# A helical minibinder against mycoredoxin

The binder covers a patch of mycoredoxin made of one exposed helix, the loop leading into it, and a neighbouring loop and helix. Proline, isoleucine, methionine and valine give the patch a nonpolar middle, bordered by a tryptophan and several charged side chains. The target comes from an unclassified member of the Caldilineaceae, and its sequence may be one domain of the protein.

Target sequence: MSDQKDSQVVVYSTTWCPDCIMAKKVLDSMKVDYTDINIEQDPDAVETVLSINNGSRSVPTIVFADGSTLTEPSVVVLRNRIEELSLAG

Starting binder, 93 residues: SYSEEILRKAKELLEDLIDRLADNEEAKEVVEEMLEKIEKVENDENKLEVIEVFVELLEYILRKIKEDDLSSAELRKYVNRFIEFIEFYKESS

All structures and binding effects described here are computed predictions, and none has been measured.

Helix 3 of the starting binder lies against target Trp16, Pro18, Ile21 and Lys25. Helix 4 sets Phe82, Phe85 and Phe88 along the stretch from target Met22 to Met30, between two salt bridges: Arg81 to target Asp19, and Glu91 to target Arg79.

Each step alters the parent sequence, meaning the best design so far, and is compared with it. Target residues are always labelled as such, and all others belong to the binder.

## The rim near target Lys25 and the flank of helix 3

Step 1 puts isoleucine in place of Tyr89: a better predicted binder. The tyrosine, near the end of helix 4, only grazes target Lys25 and Ser29, and the isoleucine makes no lasting contact with the target. Meanwhile, Glu49 comes to rest against target Lys25. Removing a bulky ring from the rim may let its neighbours settle, though the benefit would be indirect. Ile89 is carried forward.

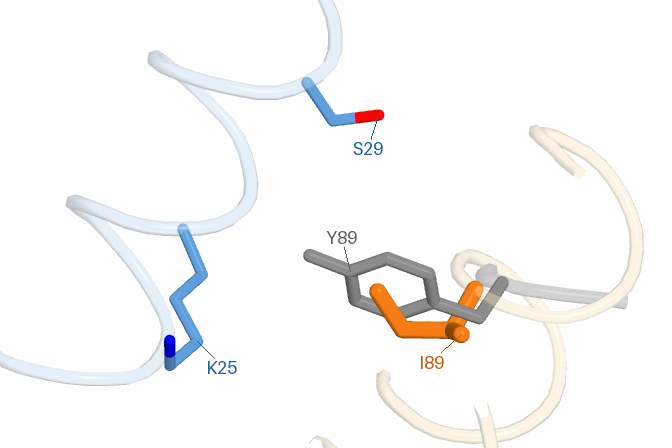
Isoleucine (orange, the new side chain) in place of Tyr89 (gray, the old one), with target Lys25 and Ser29 in blue. In every panel, a dashed line is a polar contact in that particular model; only those that persist from model to model count as bonds in the text.

In step 2, with aspartate in place of Glu56 and leucine in place of Phe85, predicted recognition of the target is poorer. Glu56 on helix 3 lies against target Ile21, which aspartate, one carbon shorter, scarcely reaches. Leucine keeps the phenylalanine's contacts with target Met22 and Lys25, but Glu49 leaves that lysine. Both new side chains are smaller and may fill the interface less well, though their effects cannot be separated. Neither is kept.

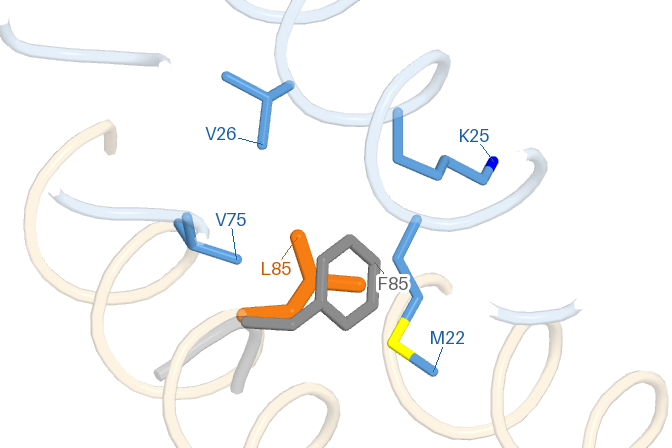
Leucine in place of Phe85, with target Met22, Lys25, Val26 and Val75.

With methionine in place of Ile61, the step 3 binder is predicted to match the parent sequence. Although this position is on helix 3, neither side chain holds a contact with the target. Exchanging one nonpolar residue for another off the binding face plausibly changes little. Ile61 stays.

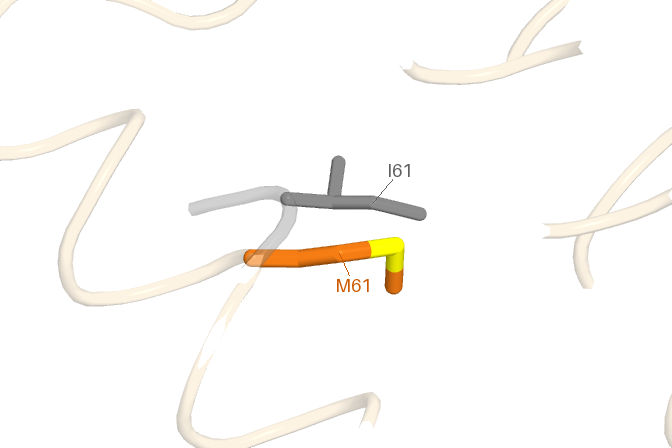
Methionine in place of Ile61, with no target residue near enough to draw.

Between the parent sequence and the step 4 variant, with isoleucine in place of Glu56, neither is the better predicted binder. Isoleucine keeps the contact with target Ile21 and adds one with target Pro18. The glutamate's charge therefore seems dispensable here, while extra nonpolar contact brings no evident gain. Glu56 stays.

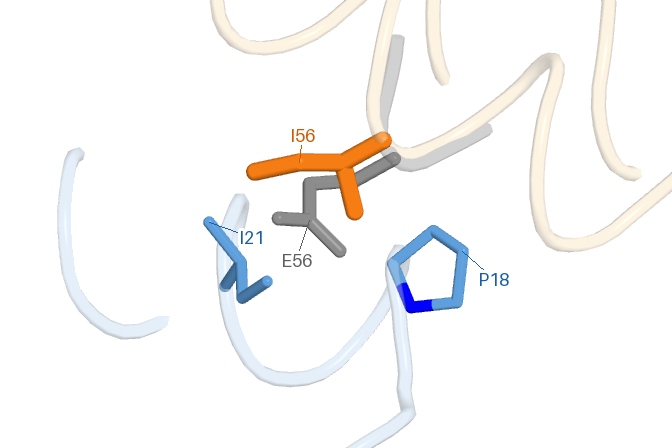
Isoleucine in place of Glu56, with target Pro18 and Ile21.

## The target's loops and its Asp19

Step 5 puts methionine in place of Arg63 and phenylalanine in place of Glu84: a far worse predicted binder. In the parent sequence, Arg63 on helix 3 leans on target Trp16, and Glu84 on helix 4 both touches target Val75 and hydrogen-bonds to its backbone. The variant cannot be placed reliably on the target, so its contacts are unknown. Phenylalanine cannot make that hydrogen bond, which is one possible cause, but the methionine may also contribute. Both substitutions are dropped.

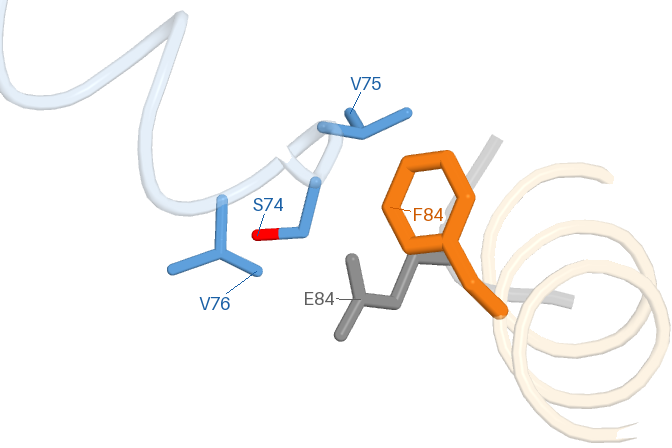
Phenylalanine in place of Glu84, overlaid on the earlier design's pose, with target Ser74, Val75 and Val76.

In step 6, with isoleucine in place of Arg81, modelled recognition of the target is much poorer. From helix 4, the arginine pairs with target Asp19, hydrogen-bonds to the backbone of target Glu72 and rests on target Ser74. With isoleucine, no dependable binding arrangement emerges. This loss belongs to a single substitution, probably because a short, branched hydrocarbon can neither reach the target's loop nor donate hydrogen bonds to it. Arg81 is retained.

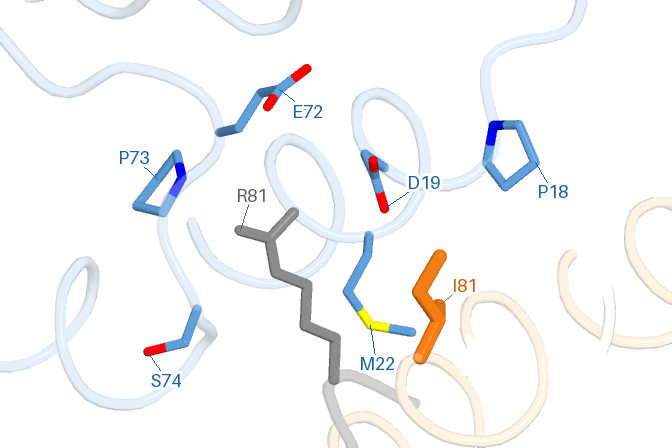
Isoleucine in place of Arg81, with target Pro18, Asp19, Met22, Glu72, Pro73 and Ser74.

With lysine in place of Tyr78 and methionine in place of Phe85, the step 7 binder is expected to fall far short of the parent sequence. Tyr78 had touched target Asp19, and Phe85 had covered target Met22 and Lys25. The variant's position on the target is too uncertain to assign contacts. Trading two rings on helix 4 for flexible chains may remove a firm packing surface, although neither change is tested alone. The parent sequence stands.

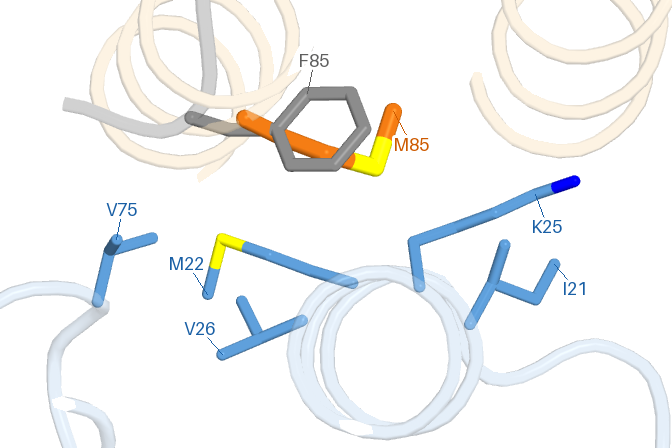
Methionine in place of Phe85, with target Ile21, Met22, Lys25, Val26 and Val75.

Step 8 sets lysine in place of Arg63, and the prediction favors neither the variant nor the parent sequence. Lysine lies against target Trp16 as arginine does. Both offer a long chain with a positive tip, a common partner for an indole ring, which may explain why they are interchangeable here. Arg63 stays.

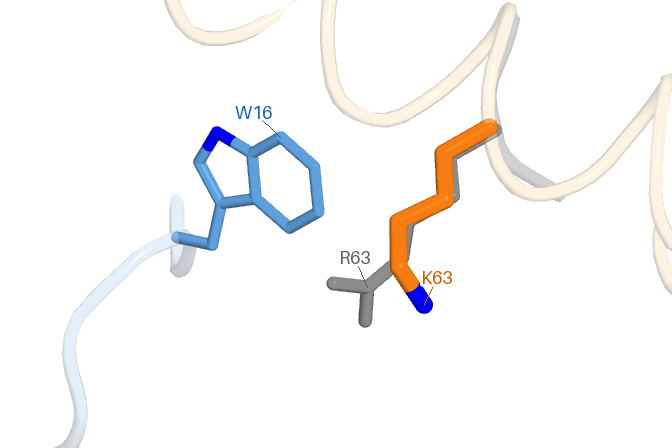
Lysine in place of Arg63, with target Trp16.

Step 9 puts leucine in place of Arg76 and histidine in place of Tyr78: a better predicted binder. Both sit on helix 4, but position 76 has no persistent target contact before or after. At position 78, simple packing against target Asp19 becomes a hydrogen bond. The compact imidazole may place a donor where the carboxylate can use it, though an indirect contribution from the leucine cannot be excluded. Both substitutions join the parent sequence.

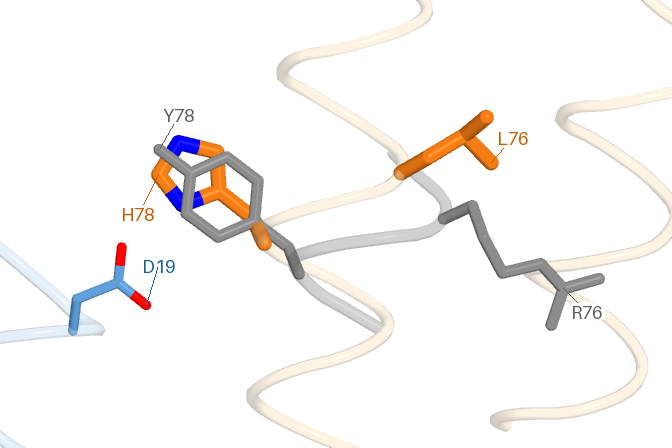
Histidine in place of Tyr78 and leucine in place of Arg76, with target Asp19.

## The nonpolar middle and its charged borders

In step 10, with isoleucine in place of both Val53 and Leu57, computed recognition of the target is far poorer. On helix 3, position 53 shifts from target Met22 and Lys25 to target Ile21 and Met22, while position 57 keeps target Pro18 and adds target Met22. Phe85 gains target Val26, but Glu84 loses a hydrogen bond to the backbone of target Val76. Since the side chains remain nonpolar, their altered shape may be shifting how both helices sit. Neither substitution is kept.

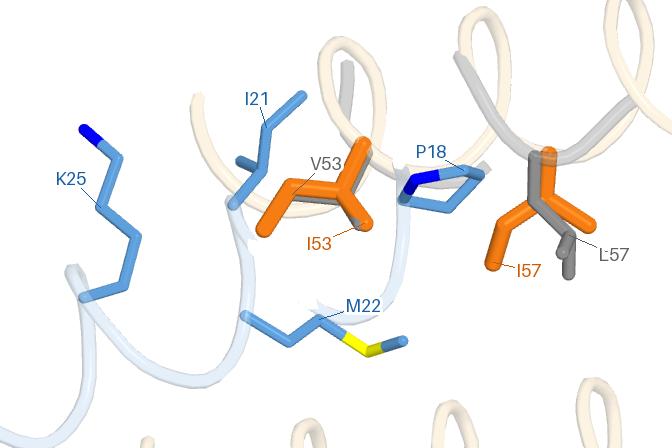
Isoleucine in place of both Val53 and Leu57, with target Pro18, Ile21, Met22 and Lys25.

With methionine in place of Tyr60 and leucine in place of Phe85, the step 11 binder is predicted to underperform the parent sequence by a wide margin. Tyr60 on helix 3 touches only target Pro18, whereas methionine spreads over target Trp16, Cys17, Pro18 and Ile21, with a backbone hydrogen bond to the tryptophan. Leu85 still meets target Met22 and Lys25, and Leu57 and Lys64 gain contacts.

Against this, His78 loses its hydrogen bond to target Asp19, Val53 leaves target Met22, and Arg81 stops packing against target Glu72. These losses or the missing ring at position 85 may outweigh the gains. Both substitutions are dropped.

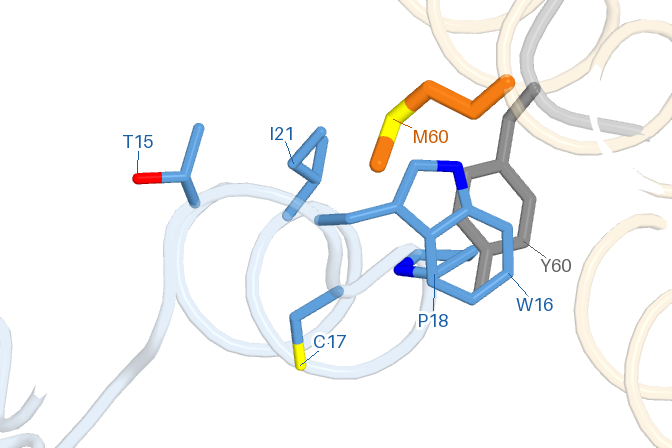
Methionine in place of Tyr60, with the old binder overlaid on the new pose beside target Thr15, Trp16, Cys17, Pro18 and Ile21.

Between the parent sequence and the step 12 variant, with lysine in place of Glu49 and valine in place of Leu57, the parent sequence is by far the better predicted binder. Glu49 on helix 3 forms a salt bridge with target Lys25, whereas the like-charged lysine holds no target contact. Leu57 rests on target Pro18, but the shorter valine only brushes target Pro18 and Met22. The hydrogen bonds from His78 to target Asp19 and from Glu84 to target Val76 also disappear. Charge repulsion and looser packing could both contribute, and neither change is kept.

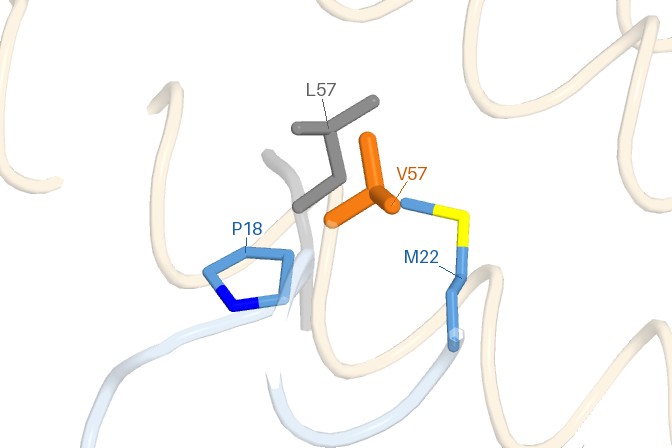
Valine in place of Leu57, with target Pro18 and Met22.

Step 13 puts tyrosine in place of Phe82 and methionine in place of Glu91: a much worse predicted binder. In the parent sequence, these helix 4 residues cover target Met22 and pair with target Arg79, respectively. The variant yields no trustworthy complex. Tyrosine may push a hydroxyl into nonpolar surroundings, and methionine cannot form a salt bridge, so either could be responsible. The parent sequence is unchanged.

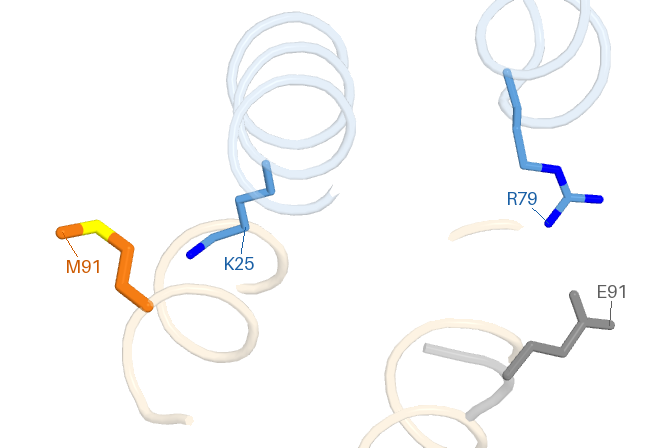
Methionine in place of Glu91, overlaid on the earlier design's pose, with target Lys25 and Arg79.

## The two ends of the target's exposed helix

In step 14, with arginine in place of Tyr60, predicted recognition of the target is better. Where tyrosine meets only target Pro18, arginine lies along target Trp16, Pro18 and Ile21 and hydrogen-bonds to the backbone of target Thr15. Its long stem and polar tip appear to suit a nonpolar patch that ends in exposed backbone.

Elsewhere, Leu57 gains target Met22, Lys64 gains target Pro18, and Lys77 pairs with target Asp19. The salt bridges from Arg81 to target Asp19 and from Glu49 to target Lys25 are lost, so neither seems indispensable. Arg60 is carried forward.

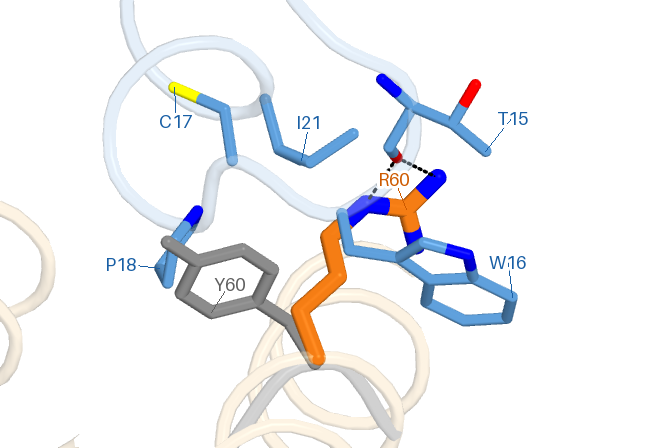
Arginine in place of Tyr60, with the old binder overlaid on the new pose beside target Thr15, Trp16, Cys17, Pro18 and Ile21.

With isoleucine in place of Glu56 and tyrosine in place of His78, the step 15 binder is expected to trail far behind the parent sequence. Isoleucine again adds target Pro18 to the contact with target Ile21. Histidine had touched target Pro18 and hydrogen-bonded to target Asp19, but tyrosine merely skims the aspartate. Glu49 regains its salt bridge, while Arg60 loses its hold on target Thr15 and Trp16. Because Ile56 alone is neutral in step 4, the tyrosine is the likelier cause, although the parent sequence has changed since then. Neither is kept.

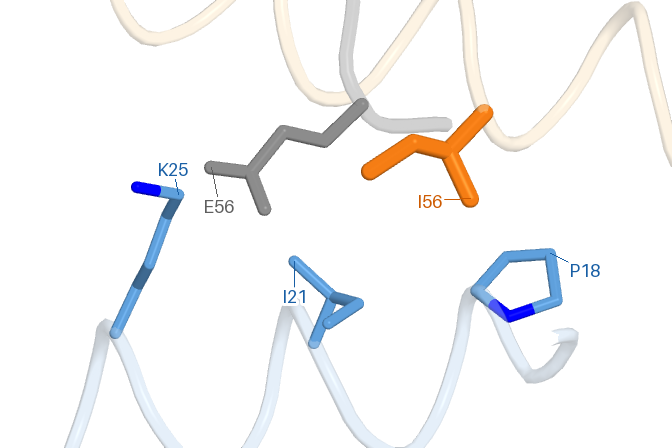
Isoleucine in place of Glu56, with target Pro18, Ile21 and Lys25.

Step 16 sets isoleucine in place of Leu14 and alanine in place of Ser92, and of the two designs the parent sequence is much the better predicted binder. Position 14 on helix 1 has no steady target contact in either. At the end of helix 4, alanine grazes target Ser29, where serine had no lasting partner. Glu49 and Phe85 gain contacts, but Arg60 loses target Thr15 and Ile21, and Leu57 loses target Met22. The contacts at the substituted positions do not explain so large an effect. Both substitutions are dropped.

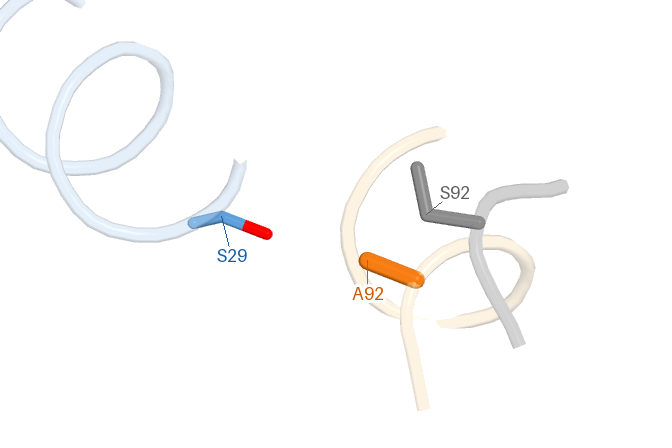
Alanine in place of Ser92, with target Ser29.

## The interface as a whole

The best design overall comes from step 14 and carries Arg60, Leu76, His78 and Ile89. It is predicted to bind far better than the starting design, and its interface is modelled with confidence.

Final binder: SYSEEILRKAKELLEDLIDRLADNEEAKEVVEEMLEKIEKVENDENKLEVIEVFVELLERILRKIKEDDLSSAELLKHVNRFIEFIEFIKESS

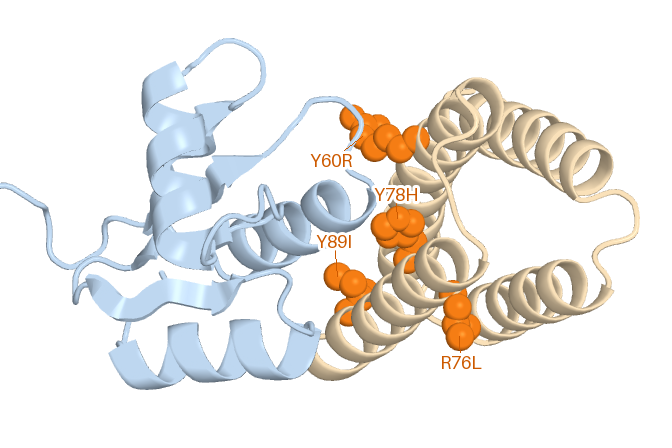
The whole final complex, with the target pale blue, the binder pale orange and the side chains that differ from the start as orange spheres.

The predictions favor a closely fitted nonpolar middle: Val53 and Leu57 over target Pro18, Met22 and Lys25, with Phe82 and Phe85 around target Met22. Phe88, which is never varied, extends this surface to target Val26, Met30 and Val75.

Around that middle, they favor side chains that can hydrogen-bond. The clearest cases are arginine at position 60, reaching the backbone of target Thr15, and arginine at position 81, reaching that of target Glu72 and Pro73. Paired substitutions also support histidine at 78 beside target Asp19, glutamate at 84 by the backbone of target Val75, and glutamate at 91 opposite target Arg79. Lys77, also unvaried, pairs with target Asp19 and Glu72. Position 63 accepts arginine or lysine, position 56 tolerates isoleucine on its own, and position 89 does better with isoleucine than tyrosine.

The predictions argue most directly against a short nonpolar residue at position 81. With less certainty about the individual causes, they also disfavor reshaping positions 53 and 57, replacing the phenylalanines at 82 and 85, and removing the carboxylates at 84 and 91. Neither added contacts nor mild-looking substitutions outside the main interface can be assumed to preserve predicted binding.